Student: The target is a cytidyltransferase-like domain-containing protein: MPDFPADETEKIIMKLVMAFGTFDLLHPGHINFLRQAKKYGGLIVVIARDKTVRQVKGKLPRHTEKQRLTAVLGLNLADRAVLGSLKDKYAAIRKYRPGIIVLGYDQKYFTDQLKNFNLKIIRLKAYKPNKYKTSILKLK
The starting minibinder is: DEEEDEKLLEKAFELFLKVEDTGSEEDAEEFKKLYKEVDARFAPKAESSSSMAGYMYKALKMMVEQNPILKKFVQ

Here is the predicted structure of the unmutated complex.
Amino acid sequence: MPDFPADETEKIIMKLVMAFGTFDLLHPGHINFLRQAKKYGGLIVVIARDKTVRQVKGKLPRHTEKQRLTAVLGLNLADRAVLGSLKDKYAAIRKYRPGIIVLGYDQKYFTDQLKNFNLKIIRLKAYKPNKYKTSILKLK
Amino acid sequence: DEEEDEKLLEKAFELFLKVEDTGSEEDAEEFKKLYKEVDARFAPKAESSSSMAGYMYKALKMMVEQNPILKKFVQ
Repeated sequence: MPDFPADETEKIIMKLVMAFGTFDLLHPGHINFLRQAKKYGGLIVVIARDKTVRQVKGKLPRHTEKQRLTAVLGLNLADRAVLGSLKDKYAAIRKYRPGIIVLGYDQKYFTDQLKNFNLKIIRLKAYKPNKYKTSILKLK
Repeated sequence: DEEEDEKLLEKAFELFLKVEDTGSEEDAEEFKKLYKEVDARFAPKAESSSSMAGYMYKALKMMVEQNPILKKFVQ
């Protein structure tokens, strides 16, 4: 029997919220972002793969994708954390079908095709952006 | 008061990141001294805390435990 999203009385009716990022060397900016995101519903975090980060930023993160996934889960803010797809940046969106995507103030990608997914995009405010923006740039 | 907690933890994050960047024992020793104060202050509250400072401490602790230089010296 196919699993349709009907009025199932035992299912938890929650909005699903999805966030994307590298989350390397967790700092207060990441924490503030995830705390804000969690307020919108059940939070799924998509962790950028090591290879993707190298392609975009020119070098590997300090922590492996498995370490970064474990660290995000360890905060106990995300309900689920998964590794991103190497081939298709929208794979997690198609699989989990979030109602809400949250973006940091400086995230640029995803917006070109997101309207095709019937979801809401919320851009979250930064936490002390002059301070943590500089720290992120110097470390990378 | 909460602002002071966050300020202390931000200092600890800054020193931690300096250790990550330099790998020096001098930086690690400086961090170790501050971390003892941070751990004593925030560890008793961490289990029940939903504050920004509480999450900052939890994240810092995990980052310290994953750093081979700091894990060695903090134990």
How does it sit?

Tutor: The structures and binding outcomes here are all predictions, with no measurements behind them. On binder helix 1, E10, E14 and E20 form salt bridges with target K128, K131 and R62, while F13 rests against target H27 and P28. Binder helix 3 lays M52, Y55, M56, A59, M62 and M63 across a largely hydrophobic target surface that includes L25, L26, P28, I31 and L75.

Student: Do the binder substitutions S50->T, Y55->F and Q66->R weaken or strengthen binding?

Tutor: They weaken predicted binding. Binder positions 50 and 55 keep their contacts, but R66 gives up a hydrogen bond to target H63 to lie against T70 and A71, which may contribute. The starting design remains the parent, our best so far.

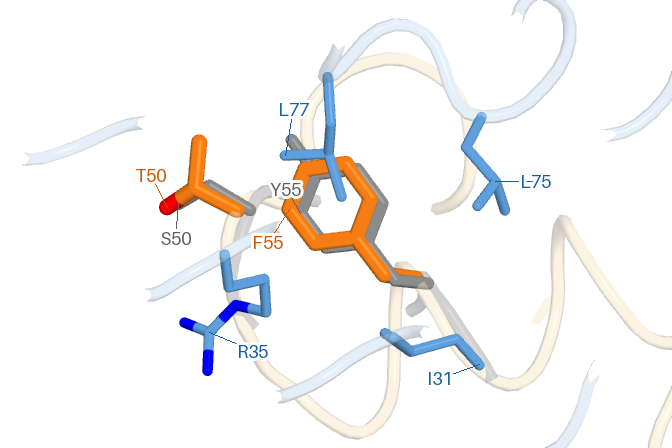
Y55->F and S50->T, old side chains gray and new orange, with target I31, R35 and L77 in blue. Throughout, dashed lines are the polar contacts of just the one model drawn; the text counts only contacts that most of the models share.

Student: True or false: F13->M, E20->L, S51->A and A59->G would boost affinity.

Tutor: False; predicted affinity goes down. Uncharged L20 loses the salt bridge to target R62, while M13 and G59 only graze the surface around target L26. Any of these losses could matter.

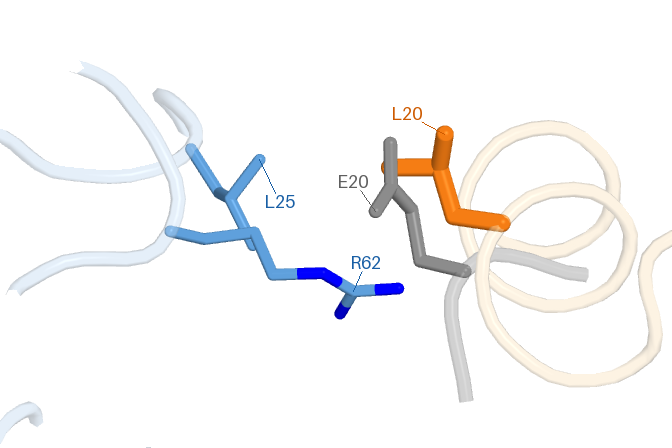
E20->L beside target L25 and R62.

Student: Do E10->D, F13->Y, M56->S and M62->A leave affinity intact?

Tutor: Yes, modelled affinity is about level, so the parent stays. D10 hydrogen-bonds to target Y132, and Y13 to the target's L26 backbone, perhaps offsetting the packing lost as binder positions 56 and 62 shrink.

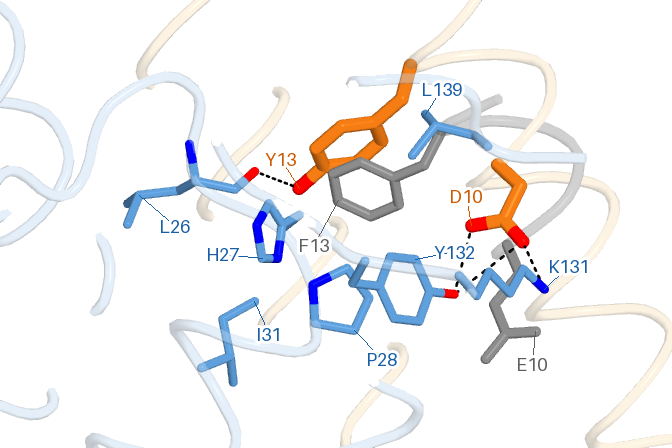
E10->D and F13->Y with target L26, H27, K131 and Y132.

Student: How would you characterise the impact of M52->F on the bound state?

Tutor: It is predicted to be stabilised. F52 meets the same target residues as methionine: P28, I31, N32, R35 and Y127. A rigid ring probably fills that site better, and binder E10 also settles against target Y127. This mutant becomes the parent.

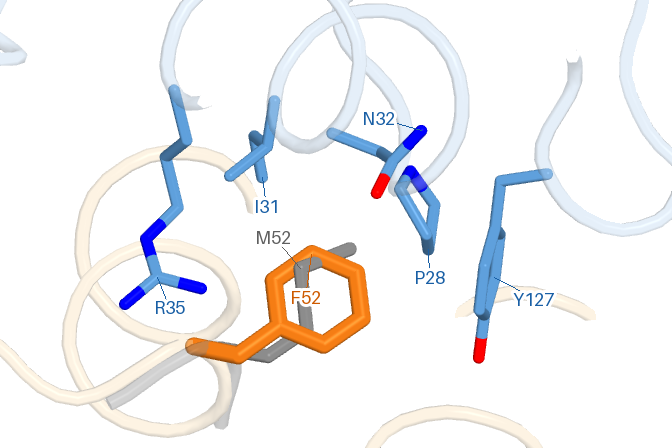
M52->F among target P28, I31, N32, R35 and Y127.

Student: My colleague thinks the mutant with E10->P, S50->M, S51->D and Q66->L binds more poorly than the parent. Is that so?

Tutor: Yes, far more poorly in the prediction. P10 loses the salt bridges to target K128 and K131 and the hydrogen bonds to Y127 and Y132; proline may also distort helix 1. M50 and L66 forfeit hydrogen bonds to target R35 and H63, respectively.

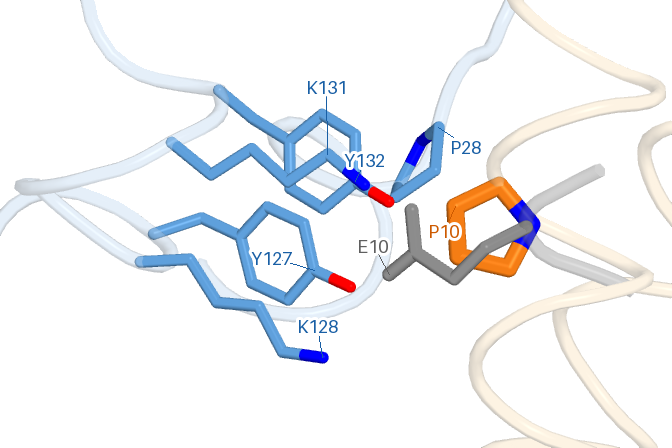
E10->P near target Y127, K128, K131 and Y132.

Student: Describe the binding consequence of M56->F.

Tutor: Decline, predicted to be large. The ring still contacts target P28 and I31, but binder F13 loses target P28 and binder E10 loses target Y127. The extra bulk seems to displace helix 1.

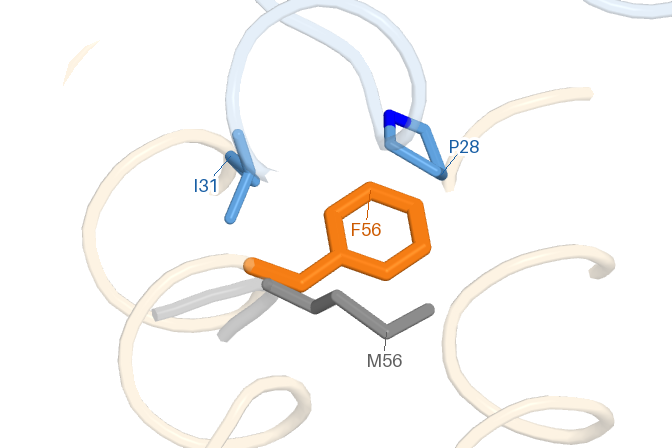
M56->F with target P28 and I31.

Student: Do Y55->L, K58->R and M63->F weaken or strengthen binding?

Tutor: They greatly weaken computed binding. L55 keeps its partners, R58 hydrogen-bonds to the target's L75 backbone, and F63 adds target H63 and A71. Yet binder E20, A59 and M62 each lose packing, so the larger side chains may unseat their neighbours.

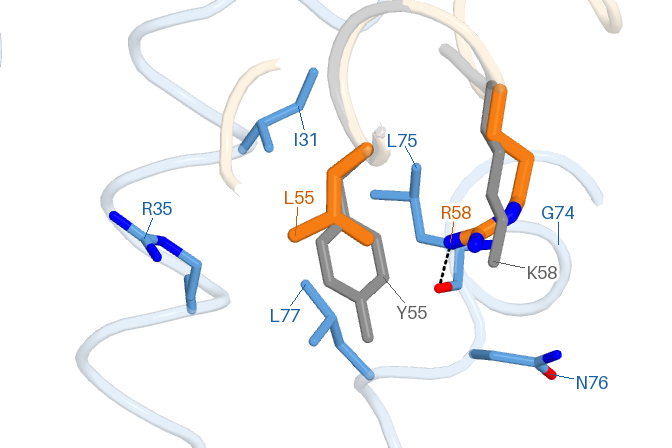
Y55->L and K58->R near target I31, R35, L75 and L77.

Student: True or false: E10->R, F13->S, S51->Q and F52->L would raise affinity.

Tutor: False; expected affinity falls sharply. No reliable bound arrangement emerges, so the new contacts are unknown. Plausibly, target K128 and K131 repel R10, and removing both rings strips the packing around target P28.

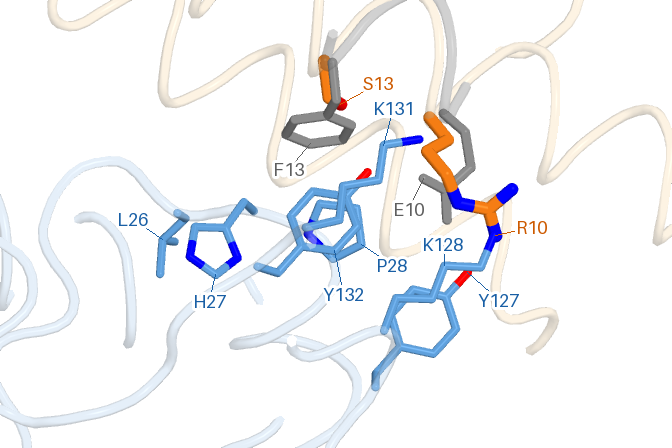
E10->R and F13->S laid onto the parent's pose, near target H27, P28, K128 and K131.

Student: Do S50->Y, A59->W and M63->L leave affinity intact?

Tutor: No, predicted affinity drops steeply, and the binder cannot be placed with confidence. The parent's small A59 lies against target I31, where tryptophan may not fit, though that substitution isn't tested alone.

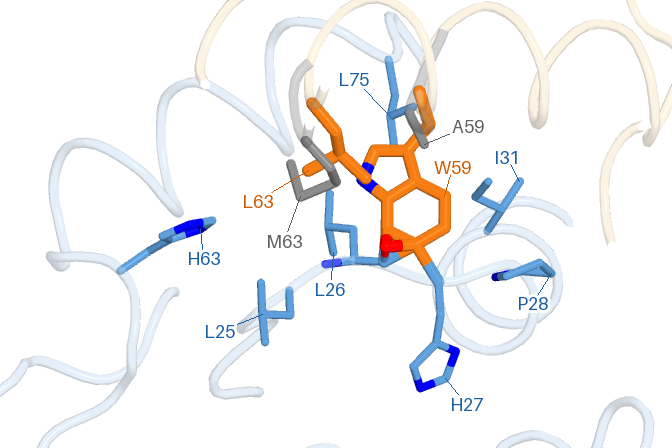
A59->W and M63->L with target L25, L26 and I31.

Student: How do E20->W, F52->Y, M56->W and M63->W affect the bound state?

Tutor: It is predicted to be severely destabilised, with the binder's position uncertain. W20 cannot keep the salt bridge to target R62, and W56 may crowd the interface as phenylalanine seems to.

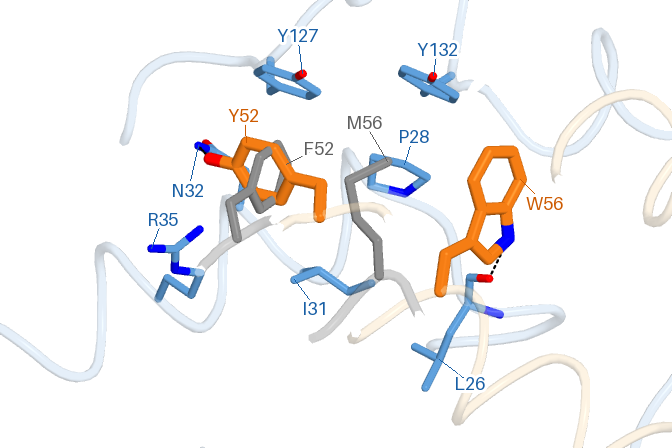
F52->Y and M56->W near target P28, I31 and Y127.

Student: My colleague expects E10->D, L17->F and P44->E to give poorer binding than the parent. Your opinion?

Tutor: No, modelled binding is stronger. F17 reaches target L25 and H27, where leucine has no steady contact. D10 keeps the bonds to target Y127, Y132 and K128, trading the K131 salt bridge for a backbone hydrogen bond. Binder position 44 stays off the interface. The added ring is a plausible but unisolated cause, and all three substitutions enter the parent.

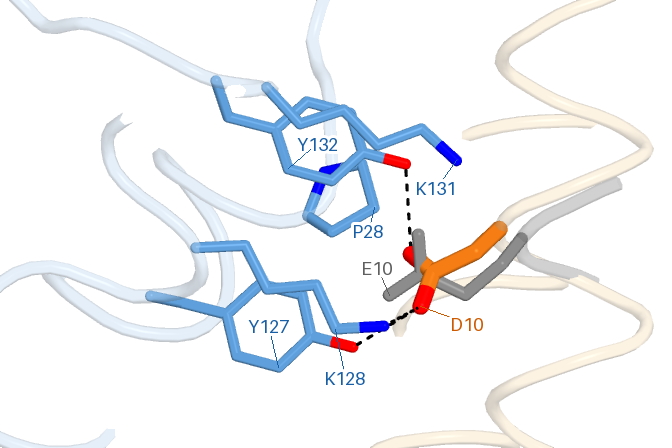
E10->D among target Y127, K128, K131 and Y132.

Student: What follows from D10->I?

Tutor: Decline, as computed. Isoleucine touches target P28 and Y132 but cannot replace aspartate's hydrogen bonds or salt bridge, and binder E14 loses its pairing with target K131. This site appears to prefer an acid.

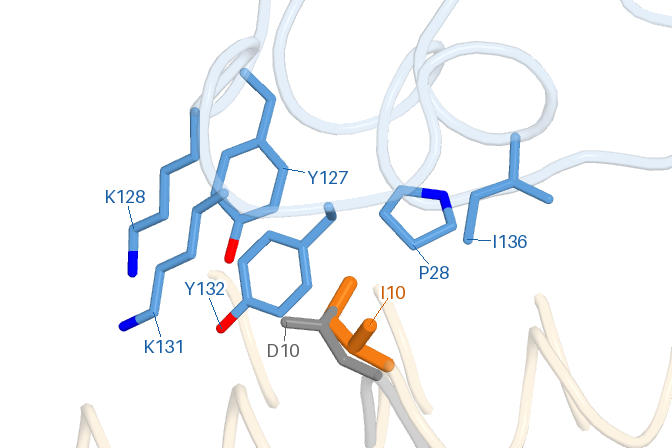
D10->I with target P28, K128 and Y132.

Student: Do E14->Y, E20->D, S50->I and M63->F weaken or strengthen binding?

Tutor: They weaken it greatly in the prediction. Y14 loses the salt bridge to target K131, though D20 and I50 still engage target R62 and R35. F63 again spreads onto target H63, while binder Q66 loses its hold there, suggesting competition for space.

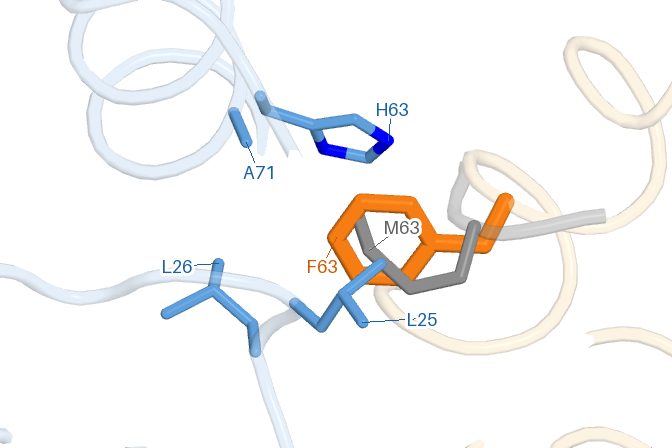
M63->F beside target L25, L26, H63 and A71.

Student: True or false: K11->V would boost affinity.

Tutor: False; predicted affinity stays about level. Either side chain merely brushes target K131, so little seems at stake. Binder K58 loses its hydrogen bond to target L75 without evident cost. The parent keeps K11.

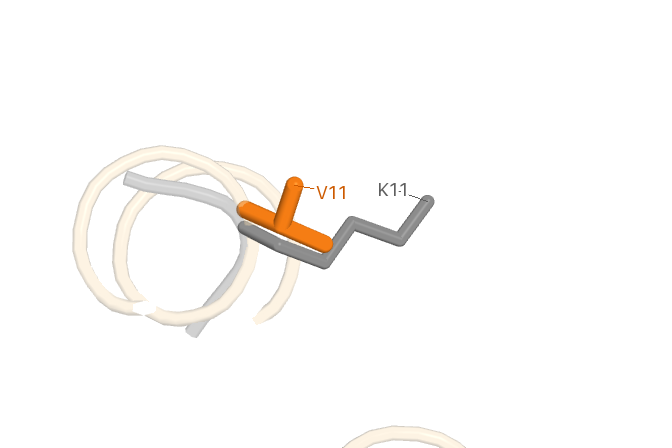
K11->V, with no target residue close enough to draw.

Student: Do F13->M, S51->P and M62->Y leave affinity intact?

Tutor: No, computed affinity drops a long way. Y62 leaves target G74 and L75 for Q67 and T70, perhaps too large for its site. M13 loses target Y132, and hydrogen bonds vanish from binder D10 to target Y127 and from binder S50, beside the new proline, to target R35.

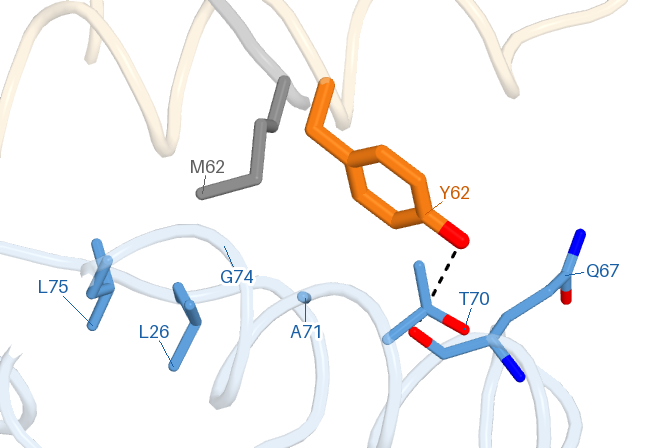
M62->Y near target Q67, T70, A71, G74 and L75.

Student: What do E47->K, A59->G, M62->I and F73->A do to the bound state?

Tutor: They are predicted to stabilise it, and all are carried forward. I62 keeps methionine's contacts with target A71, G74 and L75, G59 only skims target I31, and binder Q66 gains packing and a hydrogen bond with target Q67. Binder positions 47 and 73 have no steady target contact before or after. Helix 3 may settle differently, but the contacts don't single out a cause.

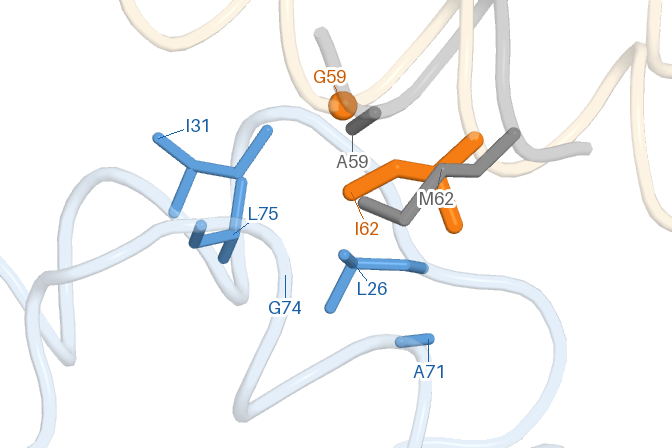
M62->I and A59->G with target I31, A71, G74 and L75.

Student: Which design is best overall?

Tutor: That mutant, predicted to bind far better than the start: DEEEDEKLLDKAFELFFKVEDTGSEEDAEEFKKLYKEVDARFAEKAKSSSSFAGYMYKGLKIMVEQNPILKKAVQ
It carries E10->D, L17->F, P44->E, E47->K, M52->F, A59->G, M62->I and F73->A.

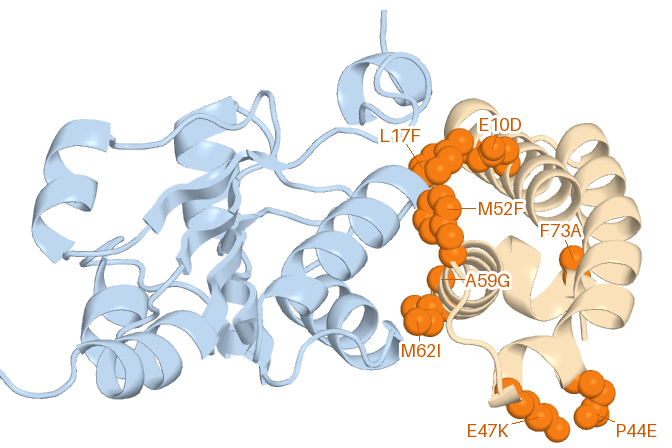
The final complex, target pale blue and binder pale orange, with side chains that differ from the start as orange spheres.

Student: So what does this target want from a binder?

Tutor: The predictions favor acids flanking a hydrophobic core. Binder positions 10, 14 and 20 pair with target K128, K131 and R62, and position 10 also hydrogen-bonds to target Y127 and Y132. Phenylalanine at binder 52 is the one isolated gain; with rings at 13 and 17, it covers target L25, H27, P28 and I31. The favored binder keeps Y55, medium aliphatic side chains at 56, 62 and 63, a tiny residue at 59, and hydrogen bonds from Q66 and the backbone at 50. The predictions argue against losing the acid at 10 or putting a ring at 56 and, less certainly because those substitutions come in groups, against rings at 59, 62 or 63.